Fitting a nanobody to Helicobacter HP1451

How can a binder grip a surface where aromatic rings lie among charged side chains? Covering the rings excludes water favorably, but a charge buried along with them needs a partner. That is the problem posed by this HP1451 C-terminal domain-containing protein from Helicobacter. The structures and binding outcomes here are all computed, with no affinity measurements behind them.

Target sequence: MPYKIHKVEVSLYEPGVLLIDIDGEDSALLIGEKGYRYKALSYLLFNWIHPAYGYSIRLEISTFLQNQEKVMDTQLQSVIMTVHEVGKGQMKAPDGVLTYIALKKLRKAFPNKYVSIKTNLNDEKYIVINDFNNE

Starting nanobody: QVQLAESGGGLVQPGGSLRLSCSASGGDIIFMDLGWYRQAPGKQRELVASIDVILRVRTNYADSVKGRFTISRDNVEKRVYLEMNNLKPEDTAVYYCNAEGFIEQYWGQGTQVTVSS

Predicted starting complex, target first:
């Protein structure tokens, strides 16, 4: 099934670098687990465009991620309240790109705390929020 | 593993300018979100400016610094910069370089910026 992509825009990001902005319902699928699909696409675009035109590439994949961020905000609210009250907290790590979104939001909410991924004895991954050096 | 080192801090008069530099070593920064944070005495660390690249390329600024500060990055030299113009006493803080990969986060040791008459 082809991806539903409704916008591909190209603009100058900085001298010698093109910004390619991709948007659509399925645009997050272009990112892939841990960003590997995004990296591969960015590299393919570079190898296509740089020899012909001399530009480097910046790839932006947008609107679907904004919707995922909204959903993630709702799911993070409980953990954020706990960390404000107790000084630490944890949650199950979500899958794929949602892991990055969750980490980003928690680190933004708690720039003075350590936010990391830990794995329990059952190979389940958790995001853990605690103080630097247990302070 | 990425290691970050800041430089360019110092004492400056109100209205003055400074350029902070952050050098990265031990890894590539091309696919990392890069940013500058600051922490004034008795306050929490706050975002000053960032360049995000992992999911969407965008540049962000705190409202208090918009129009005065400019963040930029040099992926070849592995550096991130903060141009600070029209500095005010409330900009006095330790400034920290930050890099975030898909999972990992790295901080520098910080550089002091003091704005006083």
């Amino acid at each position: 099934m082809p991806y539903k992509i409704h916008k591909v825009e190209v603009s100058l990001y900085e001298p010698g670098v093109l910004l390619i902005d991709i948007d659509g319902e399925d645009s997050a699928l272009l990112i892939g687990e841990k960003g590997y699909r995004y990296k591969a696409l960015s590299y393919l675009l570079f190898n296509w465009i740089h020899p012909a035109y001399g530009y480097s590439i910046r790839l932006e994949i947008s609107t679907f991620l904004q919707n995922q961020e909204k959903v993630m905000d709702t799911q993070l609210q409980s953990v954020i309240m706990t960390v404000h009250e107790v000084g630490k907290g944890q949650m199950k790590a979500p899958d794929g790109v949602l892991t990055y979104i969750a980490l980003k939001k928690l680190r933004k909410a708690f720039p003075n705390k350590y936010v990391s991924i830990k794995t329990n004895l059952n190979d389940e991954k958790y995001i853990v929020i605690n103080d630097f050096n247990n302070e | 593993q990425v290691q970050l080192a800041e430089s360019g801090g110092g004492l400056v008069q109100p209205g003055g300018s400074l350029r902070l530099s952050c050098s990265a070593s031990g890894g590539d920064i091309i696919f990392m979100d890069l940013g500058w944070y600051r922490q004034a005495p008795g306050k929490q660390r706050e975002l000053v400016a960032s360049i995000d690249v992992i999911l969407r390329v965008r540049t962000n600024y705190a409202d208090s610094v918009k129009g005065r500060f400019t963040i930029s990055r040099d992926n070849v030299e592995k550096r991130v910069y903060l141009e600070m113009n029209n500095l005010k006493p409330e900009d006095t803080a330790v400034y920290y370089c930050n890099a975030e990969g898909f999972i990992e986060q790295y901080w520098g040791q910080g550089t002091q910026v003091t704005v006083s008459s």

Numbering is sequential along each chain, not by an antibody scheme. Every substitution is in the binder, and each round is built on and compared with the best design so far, initially the starting nanobody.

1. What happens with proline in place of Asp52 and serine in place of Gln105? Asp52, in CDR2, forms a salt bridge with target Lys104, and Gln105, in CDR3, hydrogen-bonds to target Arg107. Predicted binding is much weaker, and no reliable pose emerges. Losing either polar partnership could be responsible.

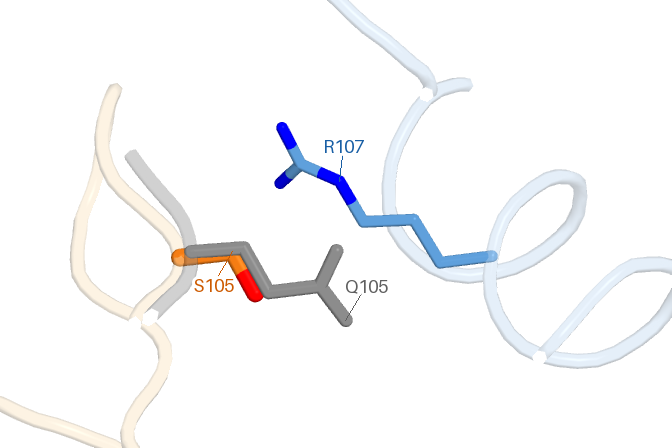
Serine in place of Gln105 near target Arg107, with the old side chain gray, the new one orange and target residues blue. These views use one predicted model apiece and draw its polar contacts as dashes; the text goes by what most predictions agree on, which may be fewer bonds.

2. How about valine in place of Ile54 and asparagine in place of Val57? These CDR2 residues touch target Tyr100 and Arg58, respectively. Computed binding goes down sharply. The binder cannot be placed with confidence, so contacts offer no explanation.

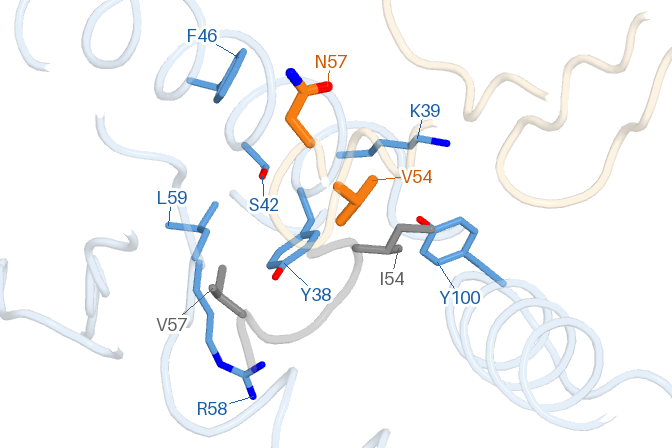
Valine at 54 and asparagine at 57, with target Phe46, Arg58 and Tyr100.

3. What does CDR2 make of tyrosine in place of Leu55 and arginine in place of Val57? Leu55 lies against target Ile31, Tyr100 and Ile101, and Val57 against target Arg58. The pair is predicted to destabilize the complex greatly, leaving the pose uncertain. Crowding at 55 or charge at 57 may be the cause.

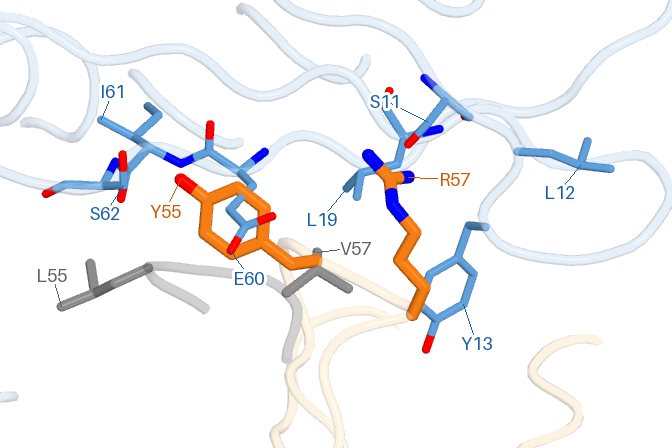
Tyrosine at 55 and arginine at 57, with target Tyr13, Glu60 and Ile61.

4. What follows from tyrosine in place of Arg56, a CDR2 residue salt-bridged to target Glu60? Predicted binding is stronger, and Tyr56 is carried forward. The binder shifts, setting the ring against target Glu69, Tyr100, Ile101 and Lys104, while binder Phe31 gains target Tyr43. Broader packing seems to outweigh the lost salt bridge.

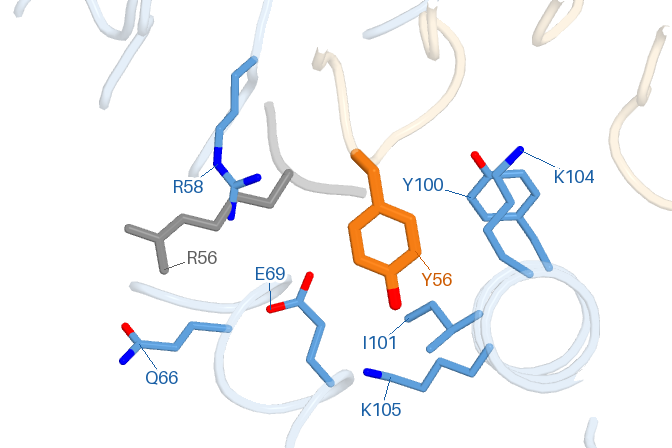
Tyrosine in place of Arg56, with target Glu69, Tyr100, Ile101 and Lys104.

5. What about isoleucine in place of Tyr56 and arginine in place of Gly101? Tyr56 has the contacts just described, while Gly101, in CDR3, grazes target Tyr100. Computed binding drops steeply, with no dependable pose. Isoleucine may cover too little surface, or arginine may lack room.

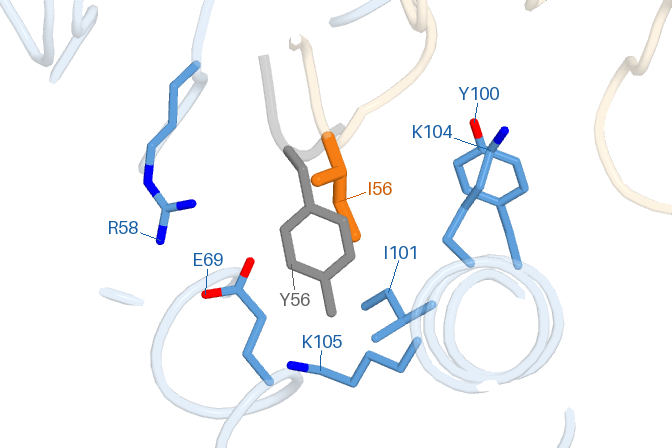
Isoleucine in place of Tyr56, with target Glu69, Tyr100 and Ile101.

6. How does the binder fare with proline in place of Tyr56 and aspartate in place of Thr59? Tyr56 rests against the target helices, while Thr59 has no steady partner. This is predicted to impair binding. The pose shifts, Pro56 meets target Val17 and Ser56, Asp59 stays unengaged, and binder Glu100 loses its salt bridge to target Lys104. The ring may have been holding CDR2 in position.

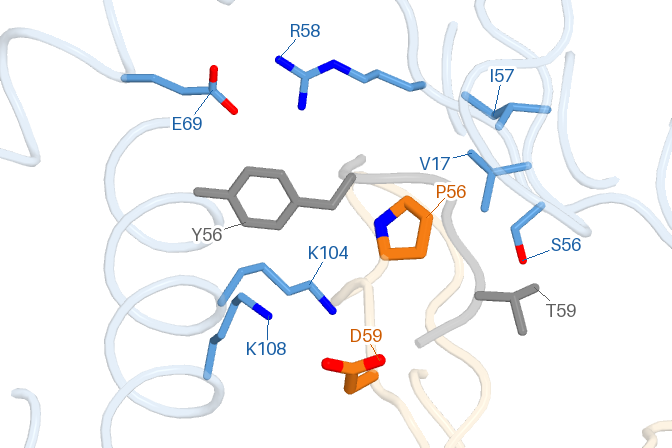
Proline at 56 and aspartate at 59, with target Val17, Ser56 and Glu69.

7. What comes of phenylalanine in place of Val57 and glutamine in place of Glu100? Val57 touches target Ser56 and Ile57, and Glu100, in CDR3, pairs with target Lys104. Computed binding goes up, and both are kept. Phe57 nestles against target Ser42, Tyr43 and Phe46 and makes a backbone-to-backbone hydrogen bond with target Ile57. Gln100 gives up the salt bridge, but binder Arg58 gains one with target Glu14. Aromatic packing is a plausible reason, though neither substitution is tested alone.

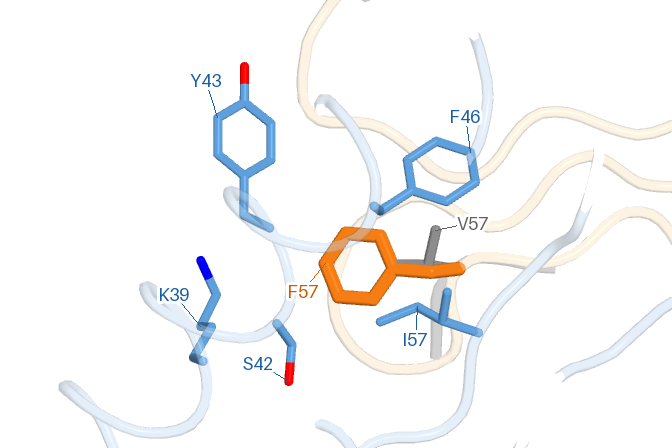
Phenylalanine in place of Val57, with target Ser42, Tyr43, Phe46 and Ile57.

8. Suppose the binder has valine in place of Phe57 and tyrosine in place of Gln100? Phe57 fills that aromatic patch, while Gln100 brushes target Lys104 and Arg107. Predicted binding is far weaker. In a shifted pose, Tyr100 of the binder reaches target Arg107, but Val57 only skims target Glu14 and Val17. The vacated patch probably contributes.

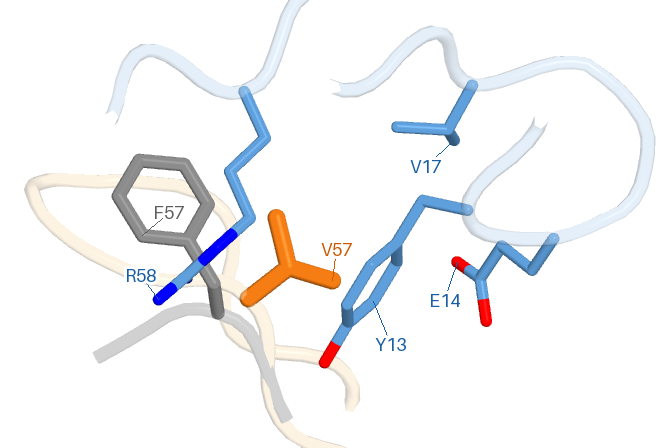
Valine in place of Phe57, with target Glu14, Val17 and Arg58.

9. What is the effect of proline in place of Ile103? This CDR3 residue touches target Leu103 and Ile117, and its backbone hydrogen-bonds to target Arg107. The substitution is predicted to impair binding severely. Proline keeps the hydrogen bond and Ile117 but loses Leu103, and binder Phe102 leaves target Lys39. Shorter reach and a constrained backbone likely spoil the fit.

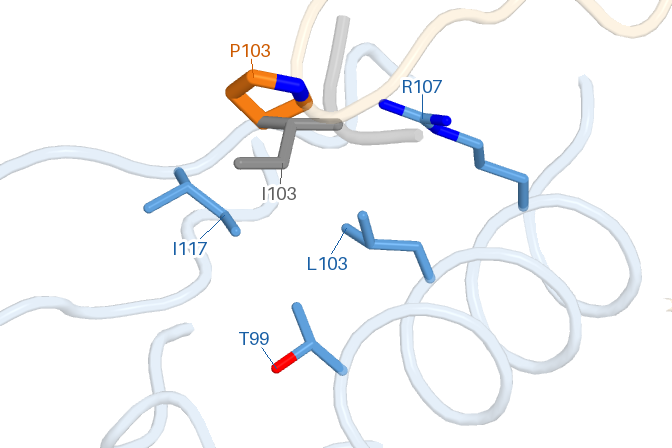
Proline in place of Ile103, with target Leu103, Arg107 and Ile117.

10. What changes with lysine in place of Phe31, in CDR1, and valine in place of Ile54? The old residues touch target Tyr43 and Tyr100, respectively. The pair is predicted to stabilize the complex, and both are carried forward. Each keeps its partner, while binder Gln44 gains target Pro111 and binder Phe102 gains target Val97. These small adjustments do not clearly explain the gain, but valine at 54, also tried in round 2, is evidently tolerated here.

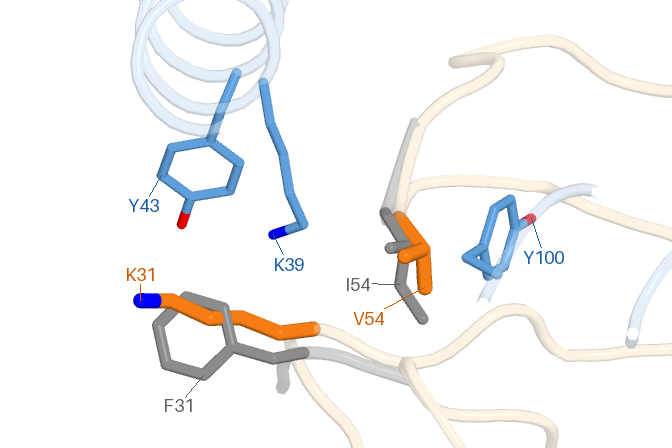
Lysine at 31 and valine at 54, with target Lys39, Tyr43 and Tyr100.

11. How about phenylalanine in place of Lys31 and leucine in place of Phe102? Lys31 touches target Tyr43, and Phe102, in CDR3, sits among target Tyr36, Lys39, Val97 and Tyr100. Computed binding goes down. Phe31 retains Tyr43, but Leu102 makes only glancing contacts, which suggests it underfills the site.

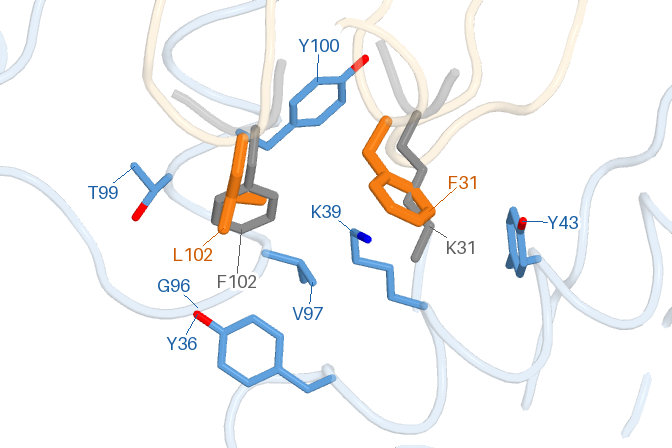
Phenylalanine at 31 and leucine at 102, with target Tyr36, Tyr43 and Tyr100.

12. And leucine in place of Phe102 with aspartate in place of Gln105, which lies against target Arg107? Predicted binding is much weaker. Asp105 forms a salt bridge with Arg107, but binder Ile103 loses its backbone hydrogen bond to that arginine, and of the ring's four partners Leu102 keeps only target Tyr100. The new charge pair apparently cannot make up for these losses.

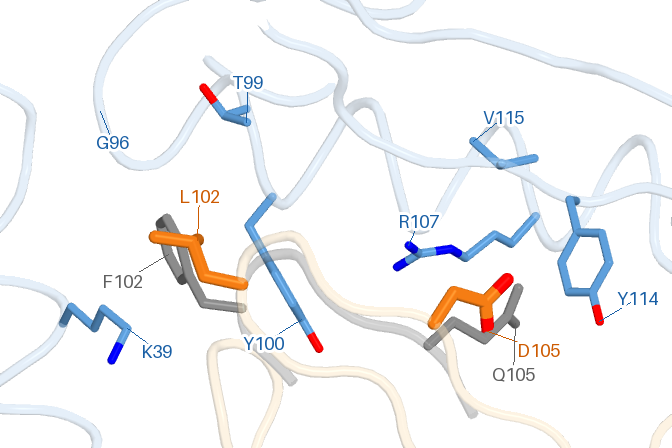
Leucine at 102 and aspartate at 105, with target Tyr100 and Arg107.

13. What if those sites, facing target Tyr100 and Arg107, carry lysine in place of Phe102 and methionine in place of Gln105? Computed binding falls a long way, and the pose is unresolved. A positive charge beside target Lys39 is one possible cause.

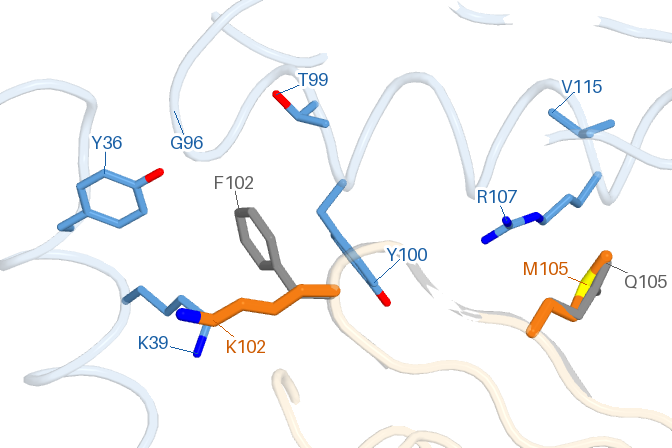
Lysine at 102 and methionine at 105, with target Lys39, Tyr100 and Arg107.

14. What results from histidine in place of Tyr56 and asparagine in place of Glu104? Tyr56 now touches target Leu65 and Tyr100 and hydrogen-bonds to target Glu69, while Glu104, in CDR3, grazes target Arg107. The pair is predicted to destabilize the complex greatly, and no trustworthy pose appears. Histidine may be too short to span tyrosine's partners.

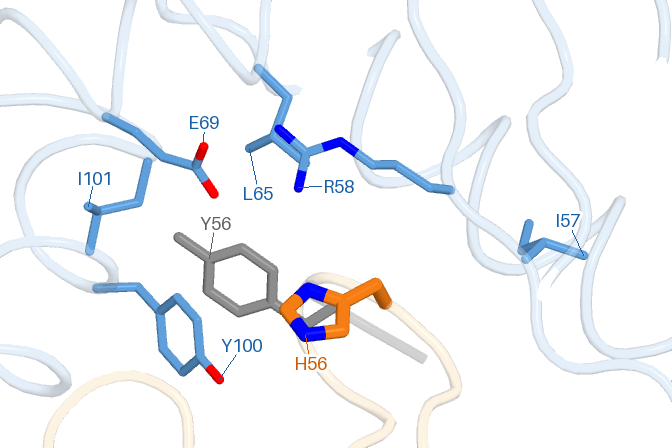
Histidine in place of Tyr56, with target Leu65, Glu69 and Tyr100.

15. How does CDR2 respond to proline in place of Phe57 and glutamate in place of Arg58? Phe57 holds the aromatic patch and the backbone of target Ile57, and binder Arg58 pairs with target Glu14. Predicted binding is far weaker, with no settled placement. Proline lacks both an aromatic ring and a backbone NH, and glutamate could repel Glu14.

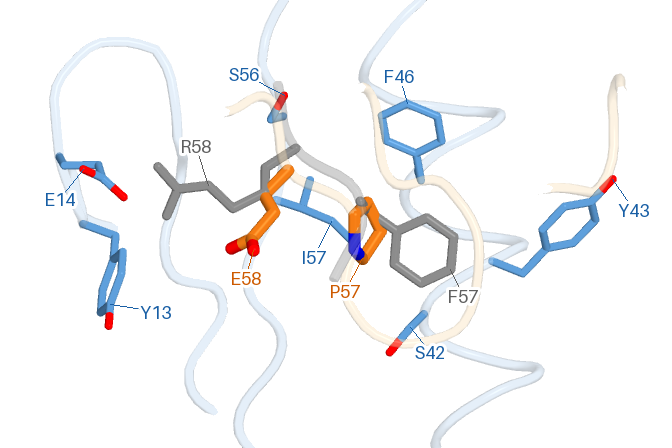
Proline at 57 and glutamate at 58, with target Glu14, Phe46 and Ile57.

16. What about glutamate in place of both Arg58 and Gln105, which meet target Glu14 and Arg107, respectively? Computed binding goes down heavily. Glu105 bridges to Arg107 and hydrogen-bonds to target Ser116, but Glu58 finds no steady partner. The pose shifts, and binder framework residues Gln44 and Arg45 lose target Pro111. The charge reversal at 58 may help unseat the binder.

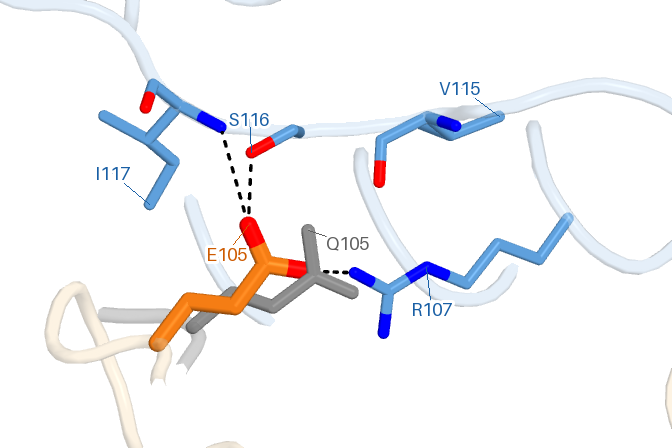
Glutamate in place of Gln105, with target Arg107, Ser116 and Ile117.

17. What happens with leucine in place of Gly101 and tyrosine in place of Phe102? Gly101 skims target Tyr100, and Phe102 sits between it and target Tyr36, Lys39 and Val97. This is predicted to impair binding greatly. The binder moves, Leu101 gains nothing, and Tyr102 keeps Tyr100 but trades the others for target Thr99, Ile117 and Lys125. Either the added bulk or the hydroxyl may displace the loop.

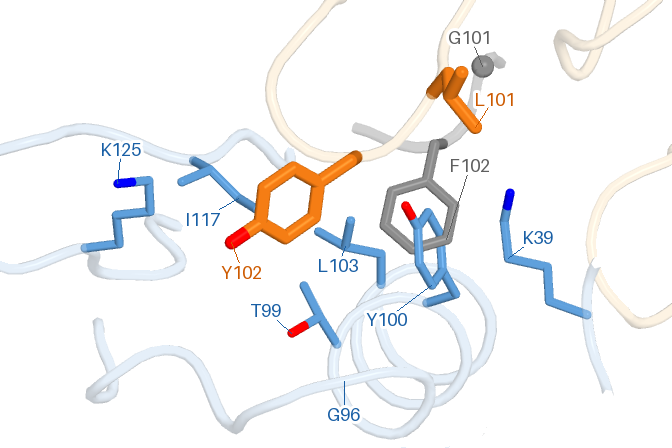
Leucine at 101 and tyrosine at 102, with target Thr99, Tyr100 and Ile117.

18. What follows from phenylalanine in place of Tyr56 and tyrosine in place of Arg58, whose polar partners are target Glu69 and Glu14? Predicted binding is much weaker. Phe56 keeps target Leu65 and Tyr100, and Tyr58 touches target Val17, but both polar links vanish, as does binder Phe57's backbone hydrogen bond. Packing alone seems a poor replacement.

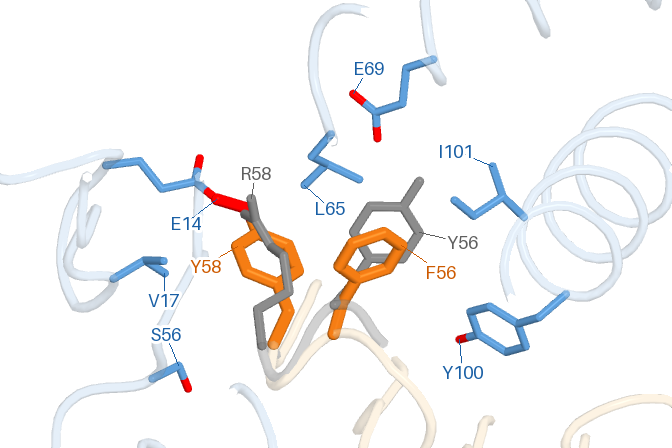
Phenylalanine at 56 and tyrosine at 58, with target Glu14, Val17 and Glu69.

The best design overall comes from round 10 and carries Lys31, Val54, Tyr56, Phe57 and Gln100. Its predicted binding is far stronger than that of the starting nanobody, and its modelled interface is confident.

Final nanobody: QVQLAESGGGLVQPGGSLRLSCSASGGDIIKMDLGWYRQAPGKQRELVASIDVVLYFRTNYADSVKGRFTISRDNVEKRVYLEMNNLKPEDTAVYYCNAQGFIEQYWGQGTQVTVSS

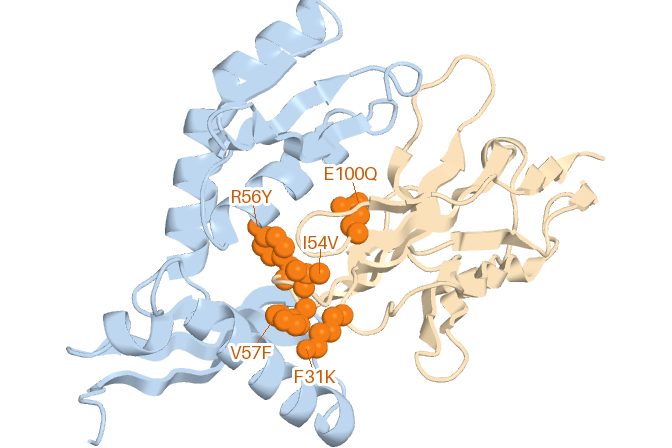
The final complex, with the target pale blue, the binder pale orange and side chains that differ from the start as orange spheres.

So what does this target want? The predictions favor nonpolar side chains around target Tyr100, supplied by binder Val54, Leu55 and Phe102, with Ile103 reaching target Leu103 and Ile117. They favor tyrosine at binder position 56, offering a ring and a hydroxyl for target Glu69, and phenylalanine at 57, against target Tyr43 and Phe46. Polar links complete the modelled interface: binder Asp33 and Asp52 to target Lys104, binder Arg58 to target Glu14, and framework Gln39 and Arg45 to target Asn112.

The predictions disfavor proline at binder position 103. Less certainly, because these substitutions come in pairs, they argue against proline in CDR2, smaller side chains at 56, 57 or 102, bulk at 101, and acids at 58 or 105, even where a new salt bridge forms.